The surface this binder covers is made of helical stretches and a short loop, where leucines and a proline lie among polar side chains and positively charged arginines. It belongs to the core-binding (CB) domain of the tyrosine recombinase XerC from Serratia marcescens. The binder is a helical minibinder of 91 residues.

Target sequence: PSLQQPVDAFLRYLKVERQLSPLTQLSYSRQLTALMRLAQEIGVTDWTTLDAARVRMLAARSKRAGLQSASLALRLSSLRSFLDWLV

Starting design: QSPFEAKAEKVINSGDKEEQKELKKVGDILIKKIKELSKKYADSKESKVEIIEKMYEELMAALKKEFGEITESTEDQVILILNAYLEAAAQ

A model of the two together, with the target as the first chain:
Amino acid sequence: PSLQQPVDAFLRYLKVERQLSPLTQLSYSRQLTALMRLAQEIGVTDWTTLDAARVRMLAARSKRAGLQSASLALRLSSLRSFLDWLV
Amino acid sequence: QSPFEAKAEKVINSGDKEEQKELKKVGDILIKKIKELSKKYADSKESKVEIIEKMYEELMAALKKEFGEITESTEDQVILILNAYLEAAAQ
């Protein structure tokens, strides 16, 4: 299992199928890249194994790193959209 | 008050009072710079993608000049406010 491969597929989906703006694509890429790093830090190797507790850990780590409320909301919204697409 | 300014103000006014002070400083710079860049690119023959990428880079450069290093939250604010500009332009 790879954290990167599903992210790459999602970003292609956003570009090709949804034809979202370049800024929206950049935003998803930035957020999911950060989320991959955080997921690796907490031992997650497969996106489908994320549960509510793990998502709360990702959010807590983001907040401890100094992420402001608007950015945290954006990050969690990006994660939800990605996970909704993945399943 | 323009549709862009209204959308950008919502981004600036998110969060608690402490966050709003920092967001306002960054947001006011971004709003002013986006208005300038909008005029700069008004007659450009470049694609929308090319213009958006250039505006993003110029906004990032302006913030780096003003504040030095840029936090992840500031980068997100650039994207959010620039996206507010694009949404207003598309109406």

Every structure and every verdict on binding here comes from computation, with no experimental measurement behind it. Each variant adds one mutation to the current lead, initially the starting design, and is compared with it.

## Variant 1: D76N

Asp76, on binder helix 4, forms a salt bridge with the target's Arg30, hydrogen-bonds to Gln31 and Ser71, and rests against Ser71 and Leu74. D76N swaps its carboxylate for an amide.

Computed binding goes down sharply, and the binder has no reliable placement on the target. Since asparagine is nearly the same size, the lost negative charge probably contributes.

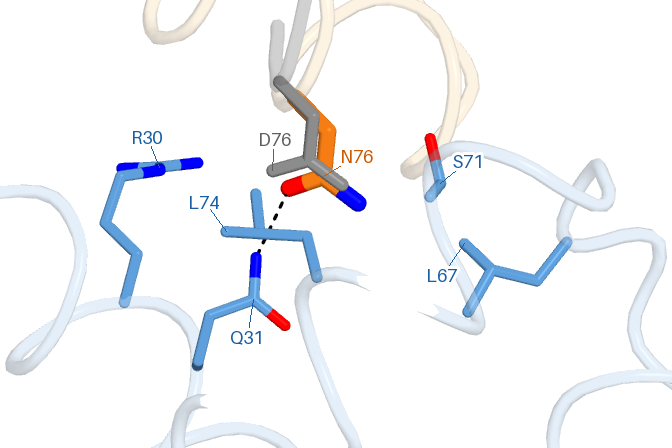
D76N, with the old side chain in gray, the new one in orange, and target residues Arg30, Gln31, Leu67, Ser71 and Leu74 in blue. Dashes in these pictures mark polar contacts in a single prediction; the discussion ignores those that don't recur across predictions.

## Variant 2: L82P

Further along helix 4, L82P replaces a leucine that lies against target Leu23.

The predicted effect is strongly negative, leaving the structure of the complex uncertain. Proline lacks the backbone NH that a helix uses for hydrogen bonding, so it may distort helix 4 as well as remove a hydrophobic contact.

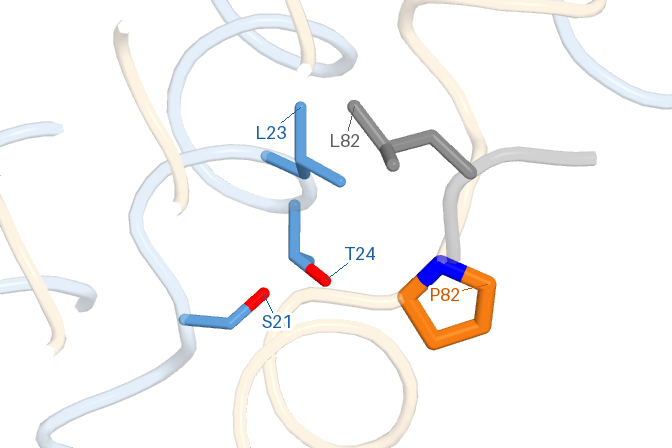
L82P superimposed on the earlier design's pose, near target Ser21, Leu23 and Thr24.

## Variant 3: S73F

Binder Ser73, also on helix 4, touches target Gln68 and hydrogen-bonds to its backbone. S73F puts an aromatic ring there.

This sends computed binding far down, and no dependable bound arrangement emerges. Phenylalanine has no hydroxyl to offer and is probably too bulky so close to the target's loop.

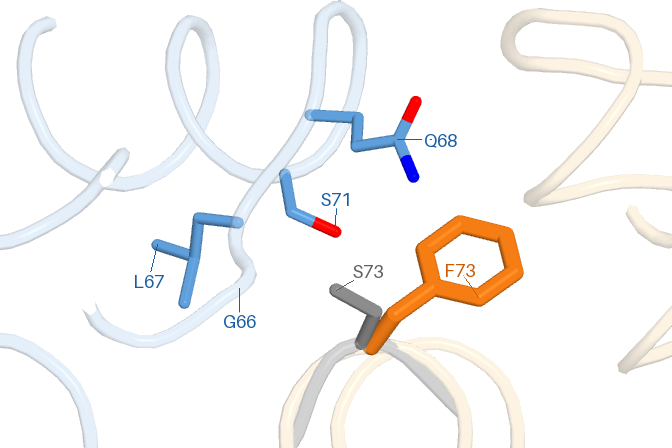
S73F beside target Gly66, Leu67, Gln68 and Ser71.

## Variant 4: N83Y

N83Y enlarges a helix 4 asparagine that only grazes the target's Leu23 and Thr24.

The mutation has a large negative predicted effect, with the binder's position unresolved. The faint original contacts do not explain this, though there may be too little room for a tyrosine.

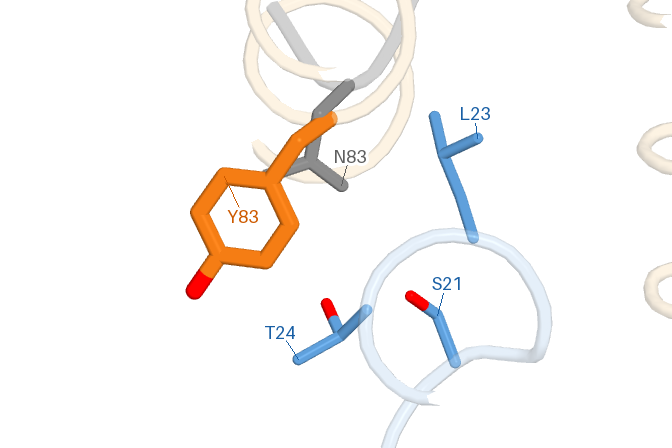
N83Y with target Ser21, Leu23 and Thr24.

## Variant 5: D76Q

D76Q puts a longer, neutral amide in place of the binder aspartate that meets target Arg30, Gln31, Ser71 and Leu74.

Computed binding falls steeply, and the new contacts cannot be assigned reliably. Glutamine can form hydrogen bonds, but likely has neither the charge nor the length this site favors.

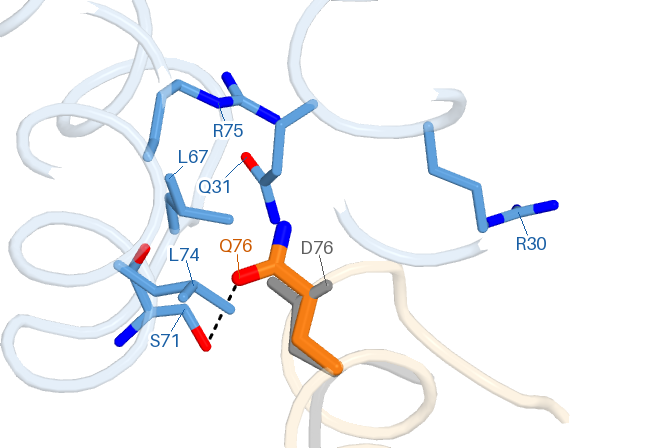
D76Q among target Arg30, Gln31, Leu67, Ser71, Leu74 and Arg75.

## Variant 6: L23N

The binder has its own Leu23, on helix 2, which leans against target Gln68. L23N makes this position polar.

The predicted effect is positive, and this variant becomes the current lead. Asn23 hydrogen-bonds to Gln68, suggesting that the glutamine's amide is better served by a polar partner than by a hydrocarbon.

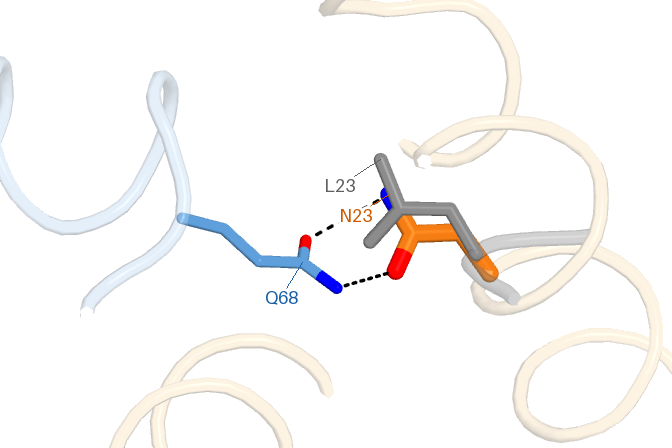
L23N next to target Gln68.

## Variant 7: D76R

In the current lead, binder Asp76 still pairs with target Arg30 and hydrogen-bonds to Gln31 and Ser71. D76R reverses its charge.

Computed binding drops a long way, without a trustworthy model of the complex. A long, positive side chain would plausibly crowd the site and repel Arg30.

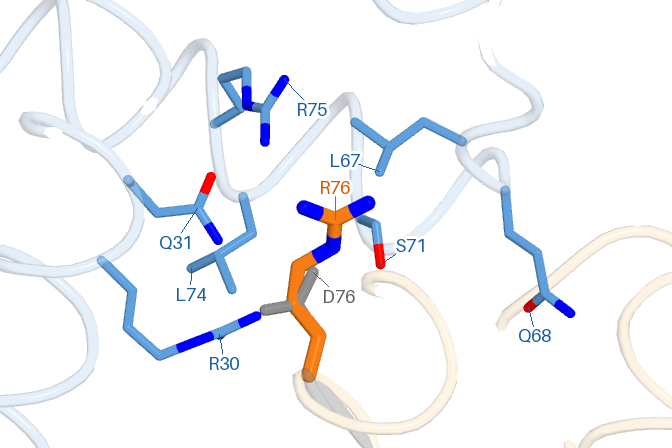
D76R overlaid on the earlier design's pose, with target residues including Arg30, Gln31, Ser71 and Arg75.

## Variant 8: D76E

D76E keeps the binder carboxylate that engages target Arg30, Gln31 and Ser71, and lengthens its side chain by one methylene.

The predicted effect is heavily negative, and the binding mode is uncertain. Charge alone is apparently insufficient: the carboxylate probably has to sit where the shorter aspartate holds it.

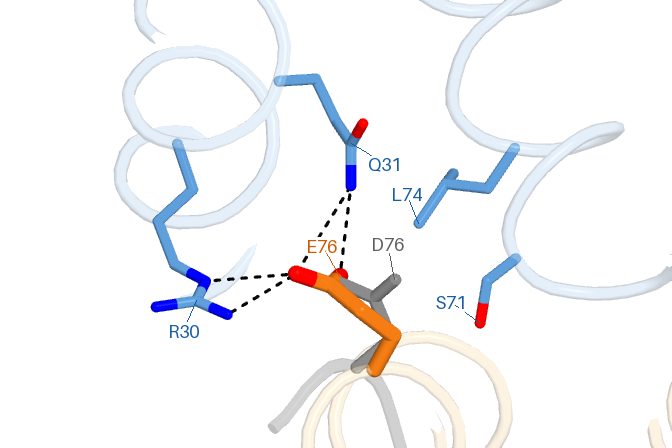
D76E facing target Arg30, Gln31, Ser71 and Leu74.

## Variant 9: E72K

Glu72, on binder helix 4, makes a salt bridge with target Arg75, contacts Leu67 and has a backbone hydrogen bond with Arg30. E72K turns it positive.

A large fall in computed binding follows, with no well-defined pose. Attraction to Arg75 has likely become repulsion.

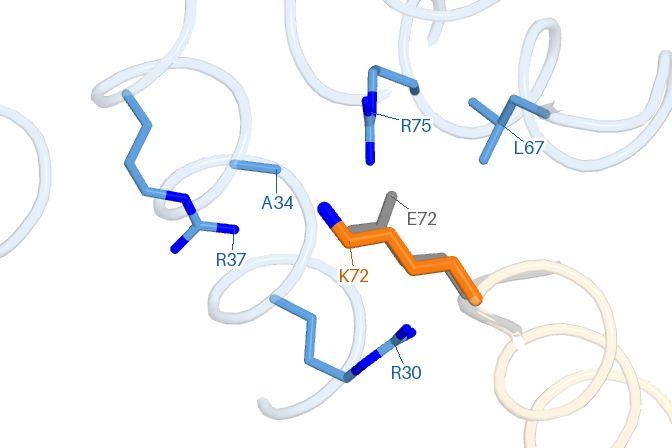
E72K placed on the earlier design's pose, with target Arg30, Ala34, Arg37, Leu67 and Arg75.

## Variant 10: D76I

D76I substitutes a branched hydrocarbon for the binder aspartate linked to target Arg30, Gln31 and Ser71 and nestled against Leu74.

Computed binding goes down by a wide margin. Ile76 still touches Ser71 and Leu74, but the salt bridge and hydrogen bonds disappear, as does binder Glu72's backbone hydrogen bond with Arg30. Filling the space seems a poor substitute for the polar network.

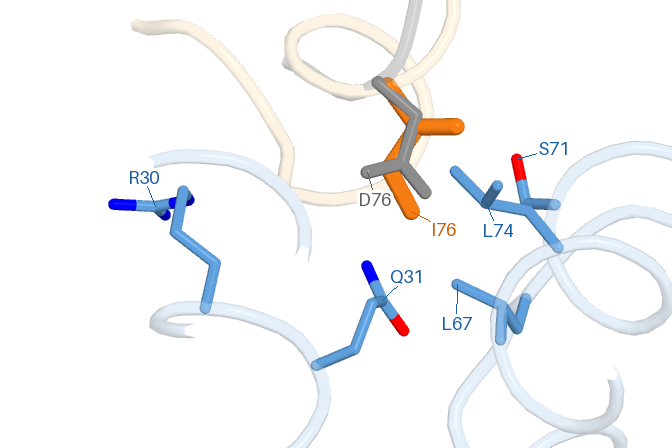
D76I amid target Arg30, Gln31, Leu67, Ser71 and Leu74.

## Variant 11: D76S

With D76S, a small hydroxyl replaces the binder carboxylate that reaches target Arg30, Gln31 and Ser71.

The predicted effect is very negative, and the binder cannot be placed with confidence. Being shorter and uncharged, serine presumably cannot hold these partners together.

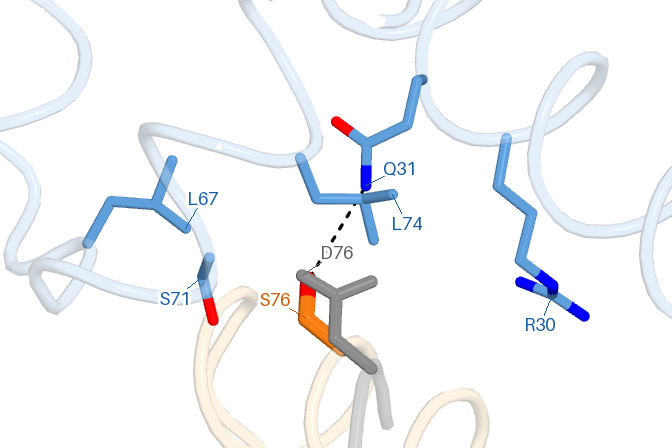
D76S near target Arg30, Gln31, Leu67, Ser71 and Leu74.

## Variant 12: D76L

Leucine branches at the same carbon as aspartate. D76L brings that shape to the binder position bonded to target Arg30, Gln31 and Ser71.

Computed binding is much lower, and the docking is unclear. A similar outline probably counts for little when the side chain can form neither a salt bridge nor a hydrogen bond.

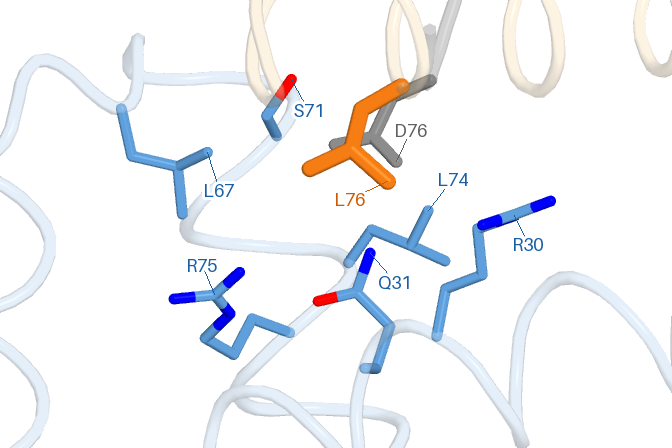
D76L with target Arg30, Gln31, Leu67, Ser71, Leu74 and Arg75.

## Variant 13: L82P

L82P now enters a binder carrying L23N, again replacing the helix 4 leucine that contacts target Leu23.

As before, the predicted effect is strongly negative and no reliable pose results. The change on helix 2 apparently cannot offset the likely disruption of helix 4.

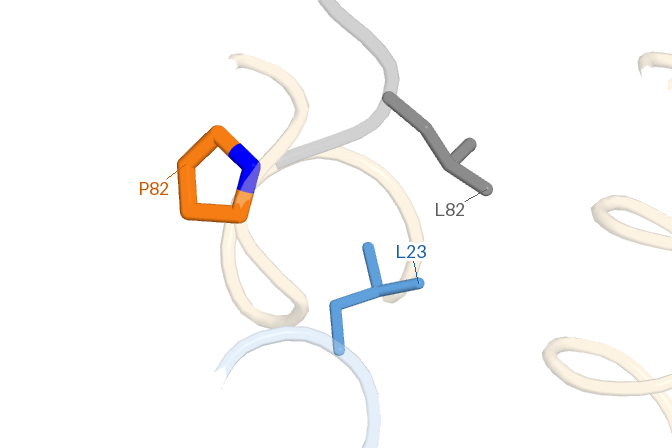
L82P aligned with the earlier design's pose, beside target Leu23.

## Variant 14: S14F

Ser14 sits in a binder loop and just brushes target Ala70. S14F gives it a large hydrophobic ring.

Computed binding goes up, so S14F joins L23N in the current lead. Phe14 settles against target Ser69 and Ala70, whose small side chains probably leave room for the ring to cover surface that serine hardly reaches.

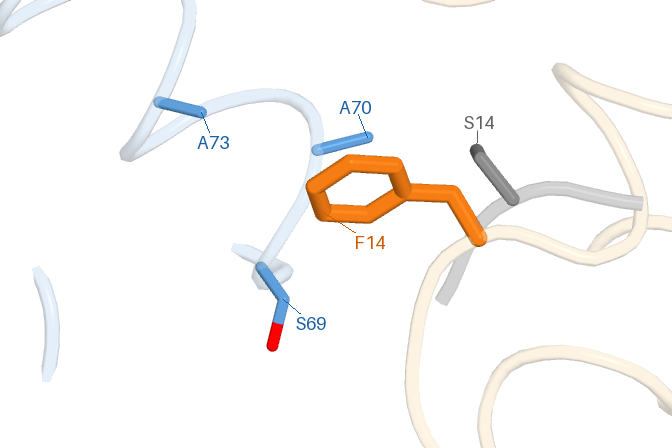
S14F alongside target Ser69, Ala70 and Ala73.

## Variant 15: V49D

On binder helix 3, Val49 rests on target Pro22. V49D exchanges this hydrophobic residue for an acidic one.

The mutation has a positive predicted effect and is carried forward. Asp49 still rests on Pro22, so its contacts do not explain the gain.

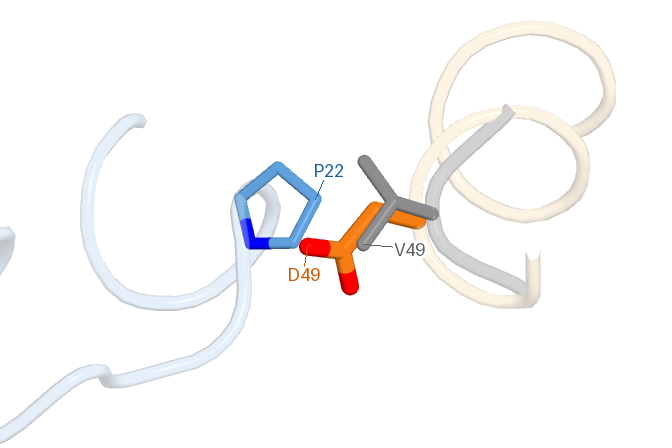
V49D beside target Pro22.

## Variant 16: E19Y

Binder Glu19, on helix 2, lies against target Gln68 and Ser69 and hydrogen-bonds to both the backbone and the side chain of Ser69. E19Y replaces it with tyrosine.

Computed binding plunges, and the bound geometry is in doubt. A bulky phenol is unlikely to reproduce the carboxylate's hydrogen bonds in the same space.

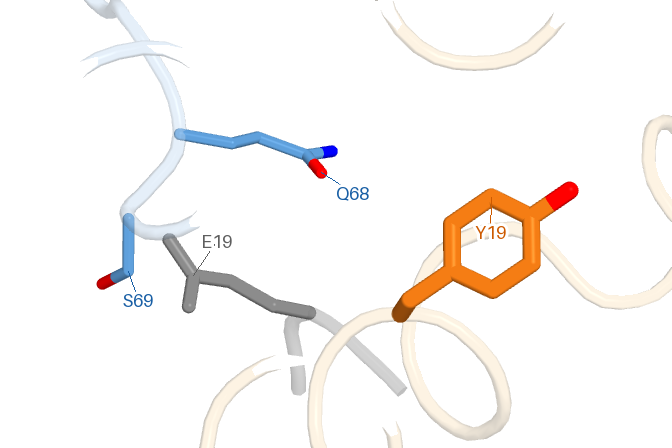
E19Y superimposed on the earlier design's pose, with target Gln68 and Ser69.

## Variant 17: D76W

D76W installs the largest side chain where binder Asp76 meets target Arg30, Gln31, Ser71 and Leu74.

The predicted effect is severely negative, with no convincing placement of the binder. Tryptophan removes the charge and probably overfills the site.

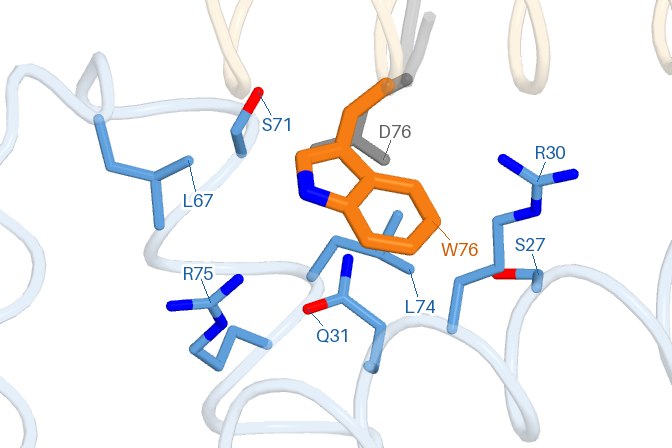
D76W among target residues including Ser27, Arg30, Gln31, Ser71 and Leu74.

## What this target wants from a binder

The best design is variant 15, which combines L23N, S14F and V49D. Its computed binding is far above that of the starting design, and its interface is predicted with confidence.

Final sequence: QSPFEAKAEKVINFGDKEEQKENKKVGDILIKKIKELSKKYADSKESKDEIIEKMYEELMAALKKEFGEITESTEDQVILILNAYLEAAAQ

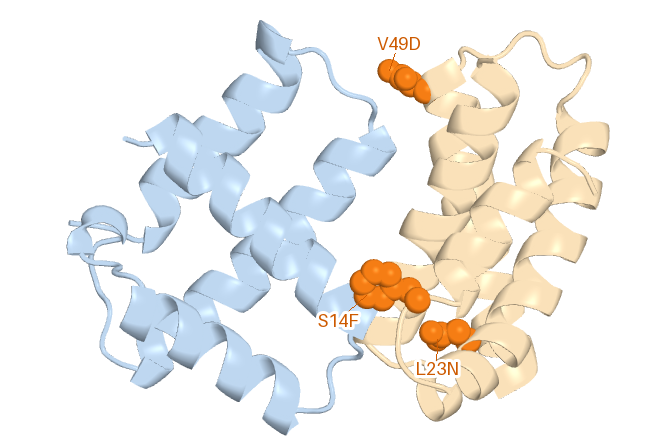
The whole final complex, with the target in pale blue, the binder in pale orange and side chains that differ from the start as orange spheres.

The predictions favor an acidic helix 4 facing the target's arginines. The clearest preference is for aspartate at binder position 76, between target Arg30, Gln31 and Ser71, where every replacement tried, even glutamate, is far worse. Binder Glu72 pairs with target Arg75, and a small Ser73 fits against the backbone of target Gln68. Binder Glu75 also pairs with Arg30, although no variant tests it.

Hydrophobic contacts accompany this polar center. In the final model, binder Leu82 and Ile79 cover target Leu23, binder Tyr56 meets target Leu26, and binder Ile52 joins Asp49 and Glu53 around target Pro22. Of these binder positions only 82 and 49 are varied, with leucine favored over proline and aspartate over valine, respectively.

Along target Gln68 to Ala73, the predictions favor hydrogen-bonding side chains at binder positions 19 and 23, glutamate and asparagine, and a phenylalanine at loop position 14, which in the final model also reaches Ala73. They argue against positive charge at binder positions 72 and 76, proline at 82, and aromatic bulk at 19, 73, 76 and 83.